# Varying a nanobody against a hydrogenase maturation protease

The target is a hydrogenase maturation protease from Sulfolobaceae, or possibly one domain of it, and the binder is a 120-residue nanobody (VHH).

Target sequence: MDLTGPPTLAALGYLYQGDYSIPLRAMEELRREGLEVLDLSLGAFKAASLLQHVSPSILVILTAERRGKRELRLYRPGGVVSPFSTWMEISTSVKAYYMDVDTFLKVSRSLGVLPDLTLVLECEVERDEGMELSQWGKECLRMMKEKAMELLRDTSVISTTPLRDLE

Starting nanobody: QVQLVESGGGMVQPGGSLRLSCAASGFDFRYYYMSWVRRAPGKGPEWVSTIGAITGTTDYADSVKGRFTISRDNAKNTLYLQMNSLKPEDTALYYCAKDGSGKDGNYDYWGQGTQVTVSS

Folding the sequences together gives this model.
Amino acid sequence: MDLTGPPTLAALGYLYQGDYSIPLRAMEELRREGLEVLDLSLGAFKAASLLQHVSPSILVILTAERRGKRELRLYRPGGVVSPFSTWMEISTSVKAYYMDVDTFLKVSRSLGVLPDLTLVLECEVERDEGMELSQWGKECLRMMKEKAMELLRDTSVISTTPLRDLE
Amino acid sequence: QVQLVESGGGMVQPGGSLRLSCAASGFDFRYYYMSWVRRAPGKGPEWVSTIGAITGTTDYADSVKGRFTISRDNAKNTLYLQMNSLKPEDTALYYCAKDGSGKDGNYDYWGQGTQVTVSS
């Protein structure tokens, strides 16, 4: 499948929260190498406005979340399994500093700005506070940068990338 | 391999205009910030302007703001610099540069340059 338009890299992360900062560090390192990477970390509605304006055909979101298994994950957003949780997560996140990955994806889809061809590249979070990455976080940052560059060159993997339902 | 070929330079009077072009090949132009850098006689390189690939966000050195406009055509793999209200101080060899996102970036690749001379 030859898709029109380039894939767009974007980062969703949070400084000063340990391994949650991995995607922002990846963004800065990729930017130093000359690549443009969008920053989606300034709140869901600001991020939605940016995505609407850019309208990428393929979106690659670099992010970090605690799922309970030490790994770098690549997945596509699946169906919504927790609608009541979605309402509470949206309300809390709009008023709070932090929005988790599943809530961001659900809100962006509801606003019609999440491209159908979205890949999520996600590091497991082990350390969740402070200014430093865990040892795992440092390793995952390196792997995330390498995988992001690979995806820019070849997105054919999207057709075989597993879906992950949004909680 | 990365190639950057600048053109469009020449001699102009103060107050005149020129449009520089840079043909890019050997990399996927669609993903990278691109910059113009200039080197005046007897001076080191000076960052002029940078443009984003996706957002089209532009940034300029203070010395050229309001007079120069950077643009790009991703379909043609071409970077442009429209230079208006040229001053003798703009006399320099102008380079197109890849890698590096702004005024403090390192540029791993740049072309041979195109000469702009502003004189009476």

The site centres on the target's G34–L35–E36 loop, with P6, P7, T8 and L152 nearby. At the start, binder residues R30 to Y33 in CDR1 lie along this patch, while A53, I54 and T55 in CDR2 hydrogen-bond to target E36. Residues are numbered sequentially along each chain, not by an antibody scheme.

All structures and binding effects here are computed, not measured. Each round mutates the best nanobody so far, called the reference, and is compared with it.

## Round 1

Q: What happens with Y32→F/G52→D?

A: The pair underperforms in silico. In the reference, binder Y32 rests against target G34 and L35, and binder G52 grazes target E36. The variant cannot be placed reliably, so its contacts are unknown. An aspartate beside E36 might be repelled, but this round cannot separate the two mutations.

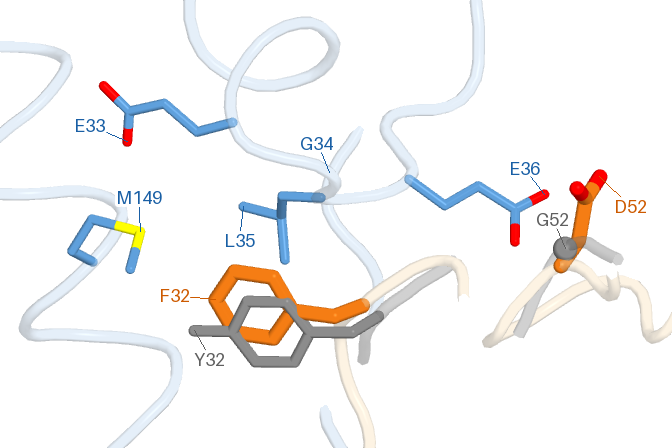
Y32→F/G52→D near target G34, L35 and E36, with old side chains in gray, new ones in orange and target residues in blue. In every panel, a dashed line is a polar contact in that particular model; the text counts only contacts that most of the models share.

## Round 2

Q: How does Y33→N/T55→L fare?

A: The modelled interface deteriorates, and no dependable binding geometry emerges. Binder Y33 had covered target G34, L35 and E36, while binder T55 had hydrogen-bonded to E36 through both backbone and side chain. Losing the aromatic ring, the threonine hydroxyl or both could be responsible.

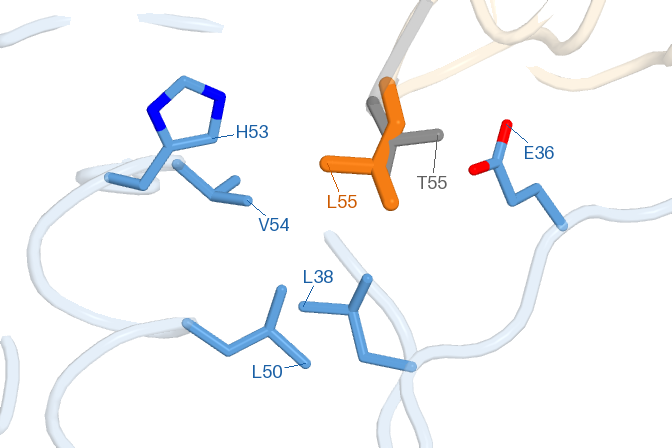
T55→L near target E36, L38, L50, H53 and V54.

## Round 3

Q: What does G52→Y do?

A: It is computed to be unfavorable. Binder G52 sits just within reach of target E36, and with tyrosine there the nanobody's placement becomes uncertain. There may be little room for a side chain where CDR2 closes around the glutamate, which would also fit round 1.

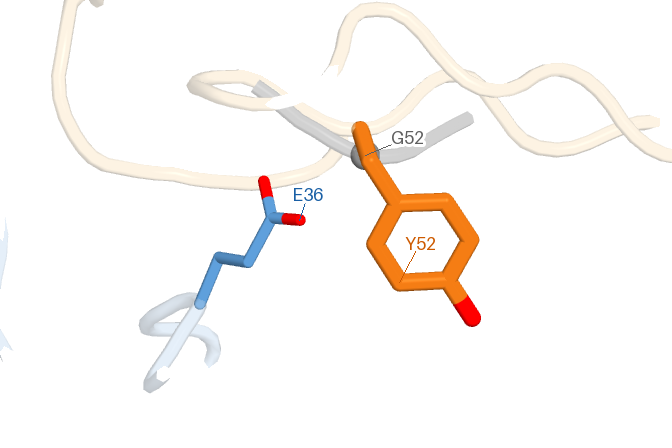
G52→Y beside target E36.

## Round 4

Q: How does R30→Q, which removes a positive charge, compare?

A: It performs about the same in silico, so R30 stays. Glutamine lies against target P6 just as arginine does, suggesting that this contact does not need the charge.

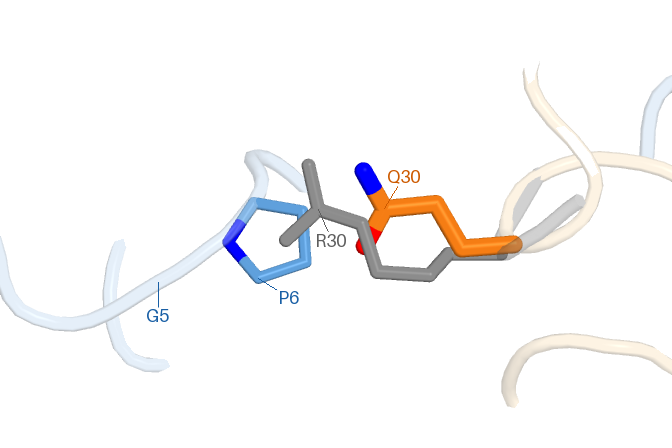
R30→Q beside target G5 and P6.

## Round 5

Q: What about R30→L at the same position?

A: This variant underperforms in silico. Arginine's contact with target P6 gives way to a complex too uncertain to interpret. Since glutamine is tolerated, the position may prefer a long, flexible side chain with a polar tip to a branched hydrocarbon.

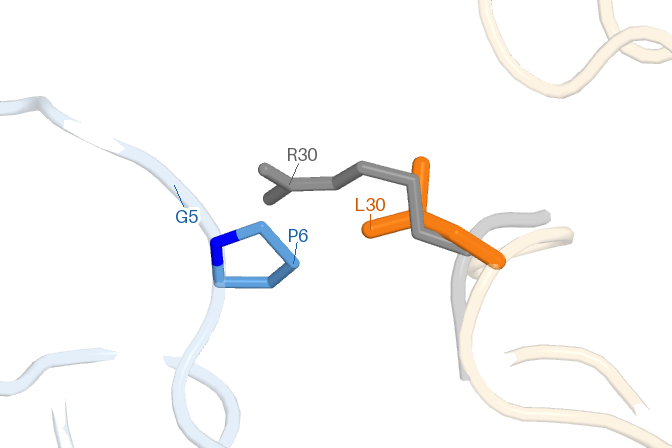
R30→L beside target G5 and P6.

## Round 6

Q: What follows from trading a ring for an aliphatic chain with Y31→L?

A: The modelled interface improves, and this variant becomes the reference. Tyrosine touched target P6, P7 and L152 and hydrogen-bonded to the L152 backbone. Leucine gives up that bond and the P7 contact, nestling among P6, L35 and L152 while keeping the backbone pairing with target E36. A compact hydrophobic side chain seems to suit this nonpolar patch better.

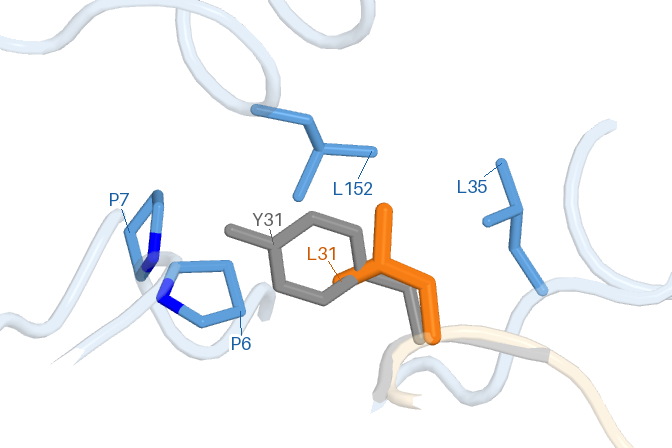
Y31→L among target P6, P7, L35 and L152.

## Round 7

Q: Does moving the side chain's branch point with L31→I matter?

A: The computed result is essentially unchanged, and L31 is retained. Isoleucine meets the same target residues, P6, L35 and L152, and preserves the backbone bond to E36. The patch apparently accepts either shape.

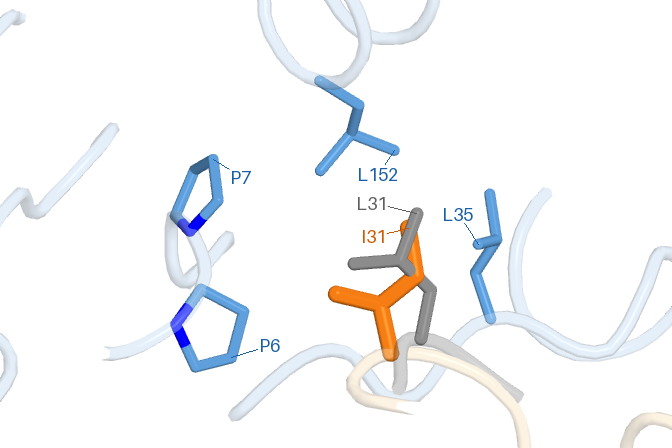
L31→I among target P6, P7, L35 and L152.

## Round 8

Q: What is the effect of Y33→P?

A: The modelled interface deteriorates sharply. Binder Y33 pairs its backbone with target G34 and leans on L35 and E36, whereas the proline variant has no trustworthy placement. Proline lacks an amide hydrogen and restricts the backbone, so it could disrupt that pairing as well as removing the aromatic ring.

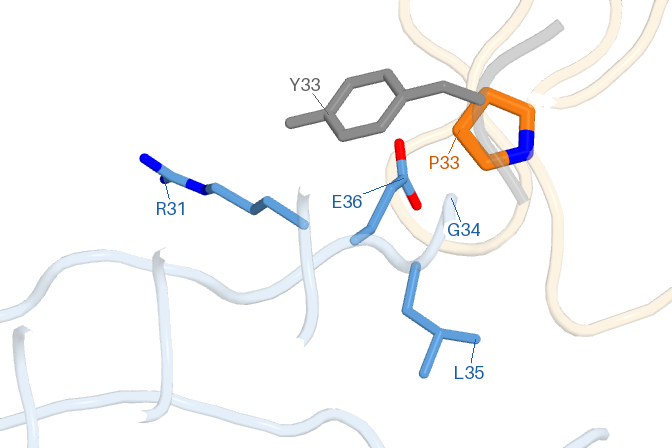
Y33→P near target R31, G34, L35 and E36.

## Round 9

Q: How does Y32→F behave on its own?

A: It is computed to be roughly neutral, and Y32 stays. Phenylalanine keeps the contacts with target G34 and L35, and neighbouring binder Y33 picks up packing against G34. The hydroxyl looks dispensable. That points toward G52→D as the problem in round 1, although the reference has changed since then.

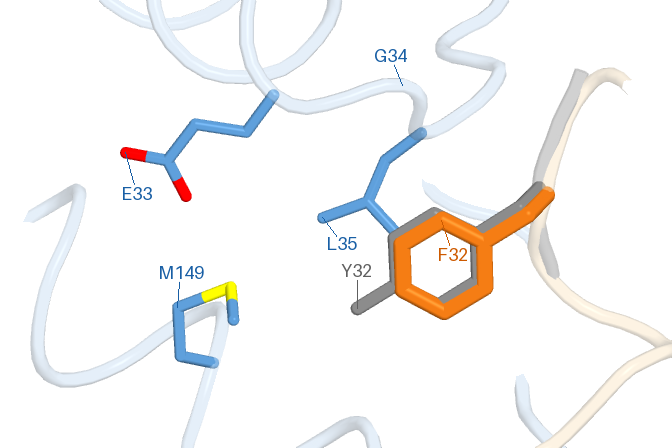
Y32→F near target E33, G34, L35 and M149.

## Round 10

Q: What comes of L31→E/Y33→H?

A: The pair underperforms by a wide margin in silico, leaving no reliable complex to inspect. In the reference, both binder residues touch target L35 and make backbone bonds to its loop. Burying a carboxylate among target P6, L35 and L152 is plausibly costly, and histidine offers a smaller, more polar ring than tyrosine. Either or both may contribute.

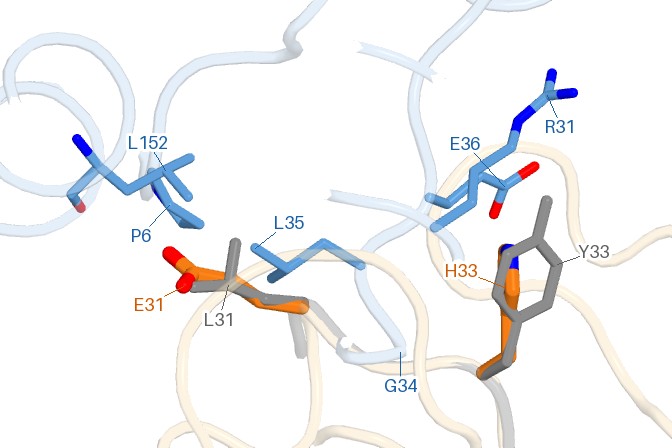
L31→E/Y33→H laid onto the earlier design's pose, near target P6, G34, L35, E36 and L152.

## Round 11

Q: Turning to CDR3, what does G100→R do?

A: It makes little difference in silico and is not carried forward. Glycine skims target R32 and G34, and arginine only skims target R31 and G34. The much longer side chain finds no substantial partner.

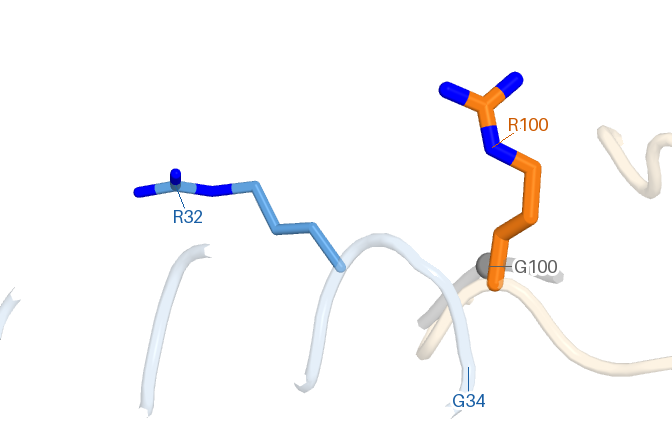
G100→R near target R32 and G34.

## Round 12

Q: How does the design respond to D99→G?

A: The mutation is computed to be favorable and joins the reference. Aspartate pressed against target E33, while glycine only brushes target G34, and binder L31 loses its contact with target L35. Reduced contact does not itself explain a gain. Removing a negative charge beside E33 may help, as may added freedom in CDR3.

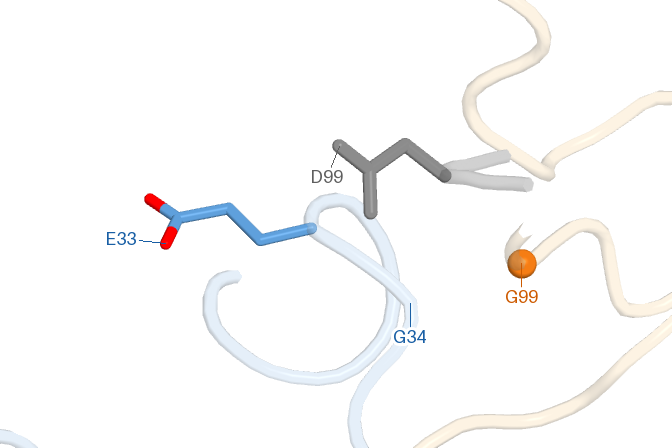
D99→G beside target E33 and G34.

## Round 13

Q: What happens with S101→Y?

A: It outperforms the reference in silico and takes its place. Serine had no consistent partner, but tyrosine hydrogen-bonds to target E28 and lies against target R31. In CDR1, binder L31 regains target L35, and binder Y33 settles against target G34. The longer reach probably lets CDR3 engage surface that serine could not.

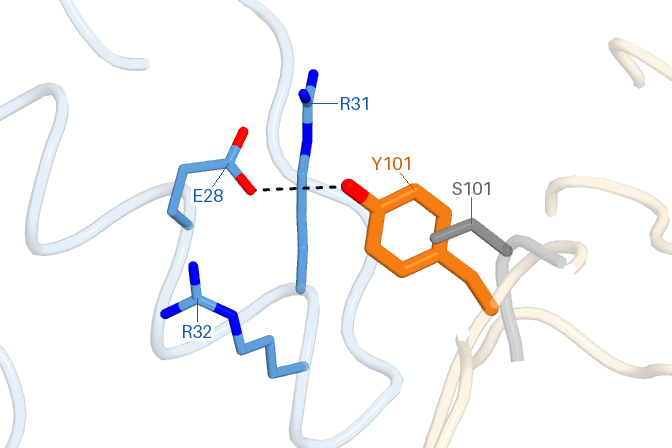
S101→Y near target E28, R31 and R32.

## Round 14

Q: How does T57→S/Y101→D compare?

A: The combination is computed to be unfavorable, so T57 and Y101 remain. Aspartate still touches target R31, but replaces the hydrogen bond to target E28 with a nearby like charge. Binder position 57 goes from no stable contact to a glancing one with target E36. Repulsion from E28 is the likelier cause, though it is not isolated here.

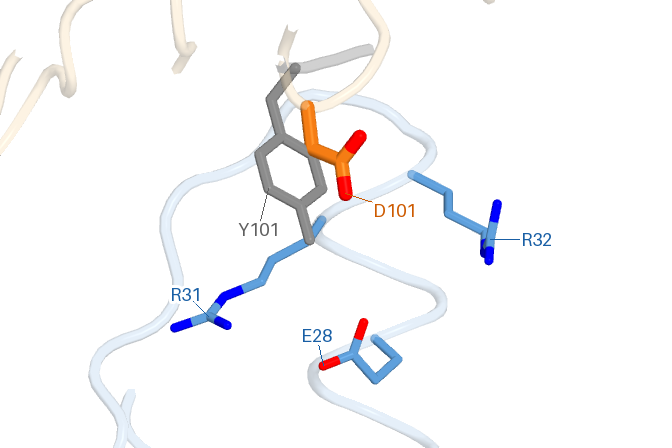
Y101→D near target E28, R31 and R32.

## Round 15

Q: What is the result of G100→S?

A: The modelled interface deteriorates. Glycine lightly touches the target from R31 through G34, whereas serine holds no lasting contact. Size alone is a poor explanation, because arginine was tolerated here before positions 99 and 101 changed. The altered loop may depend more on glycine, but these faint contacts do not settle it.

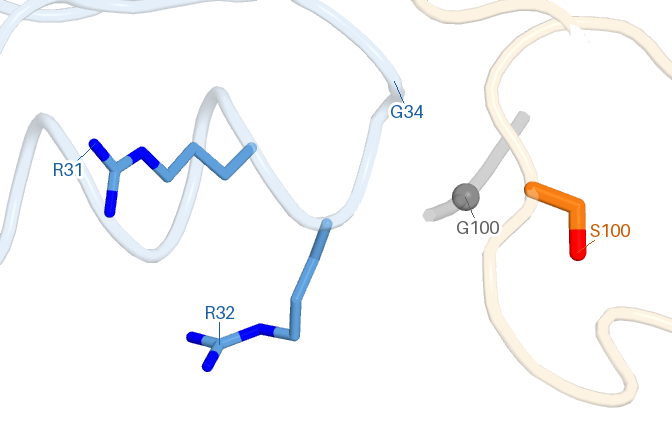
G100→S near target R31, R32 and G34.

## Round 16

Q: How does L31→N, a polar residue of similar size, perform?

A: It underperforms in silico, and leucine stays. Asparagine keeps the contact with target P6 and the backbone bond to E36, and adds a hydrogen bond to the P7 backbone, but loses L35 and L152. Binder D28 also comes against target P6. These additions apparently do not repay the lost hydrophobic packing, consistent with leucine and isoleucine doing about equally well.

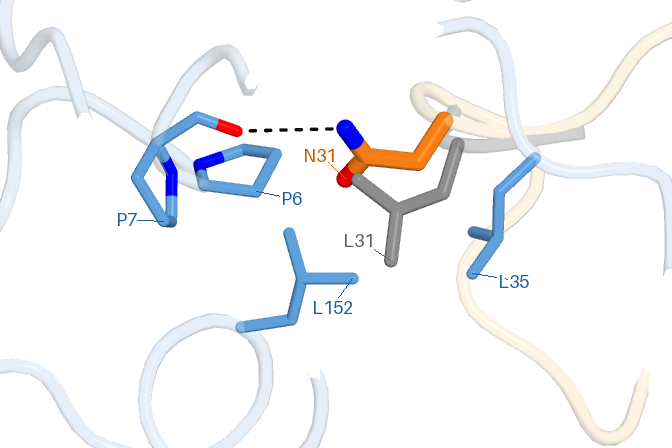
L31→N among target P6, P7, L35 and L152.

## Round 17

Q: What do two glutamines, I54→Q/Y101→Q, do together?

A: The pair outperforms the reference in silico, and both mutations are kept. Binder I54 had packed against target T8, E36 and V54. Q54 instead hydrogen-bonds to target T8 and the P7 backbone, retaining its own backbone bond to E36, and binder A53 gains packing against E36.

Meanwhile, binder Q101 loses tyrosine's contacts with target E28 and R31, binder L31 leaves target L35, and binder Y33 no longer packs against target G34. The new bonds from Q54 are a plausible source of the gain, but neither mutation is tested alone.

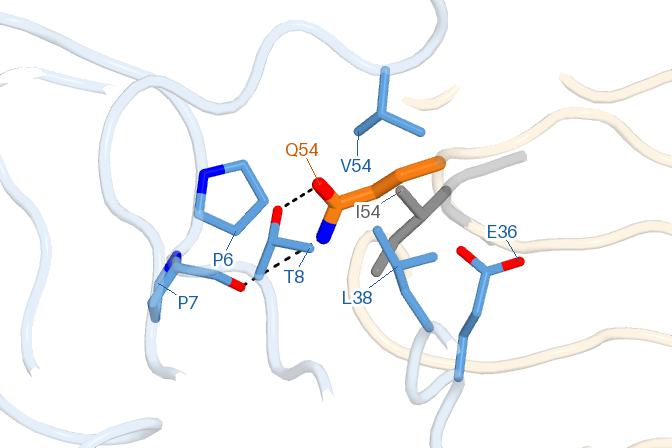
I54→Q near target P7, T8, E36 and V54.

## The resulting design

The round 17 variant is the best overall. It carries Y31→L/I54→Q/D99→G/S101→Q relative to the start, which it far outperforms in silico, and its interface is predicted with confidence.

Final nanobody: QVQLVESGGGMVQPGGSLRLSCAASGFDFRLYYMSWVRRAPGKGPEWVSTIGAQTGTTDYADSVKGRFTISRDNAKNTLYLQMNSLKPEDTALYYCAKGGQGKDGNYDYWGQGTQVTVSS

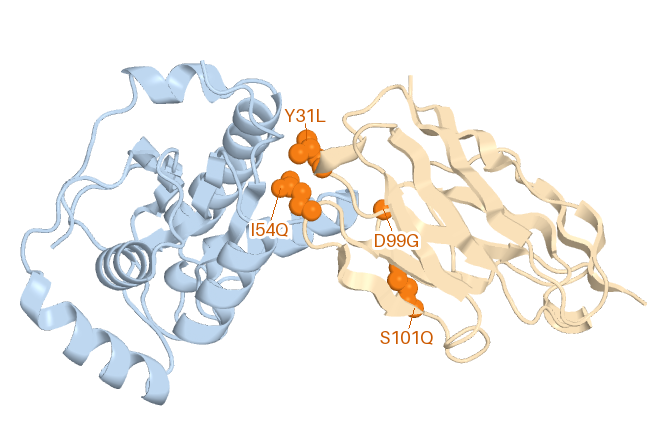
The whole final complex, with the target in pale blue, the binder in pale orange and side chains that differ from the start as orange spheres.

## What this target wants from a binder

The predictions favor a binder built around the target's G34–L35–E36 loop. In CDR1, binder positions 31 and 33 pair their backbones with target E36 and G34. Position 31 does best with leucine or isoleucine near target L152, position 32 accepts tyrosine or phenylalanine, and position 30 accepts arginine or glutamine. Tyrosine is the safest choice at 33, although only proline is tested there alone.

In CDR2, binder positions 53 to 55 surround target E36 with hydrogen bonds. The favored arrangement keeps G52 and T55, with Q54 reaching target P7 and T8. In CDR3, the predictions favor glycines at 99 and 100. Tyrosine improves on serine at 101, but its contacts are not essential in the design carrying Q54 and Q101.

The computed results argue against leucine at binder position 30, asparagine at 31, proline at 33, tyrosine at 52 and serine at 100. They also suggest caution with acidic side chains near target E28, E33 and E36 or in the nonpolar patch by L152, though of these only binder D99 is examined in isolation.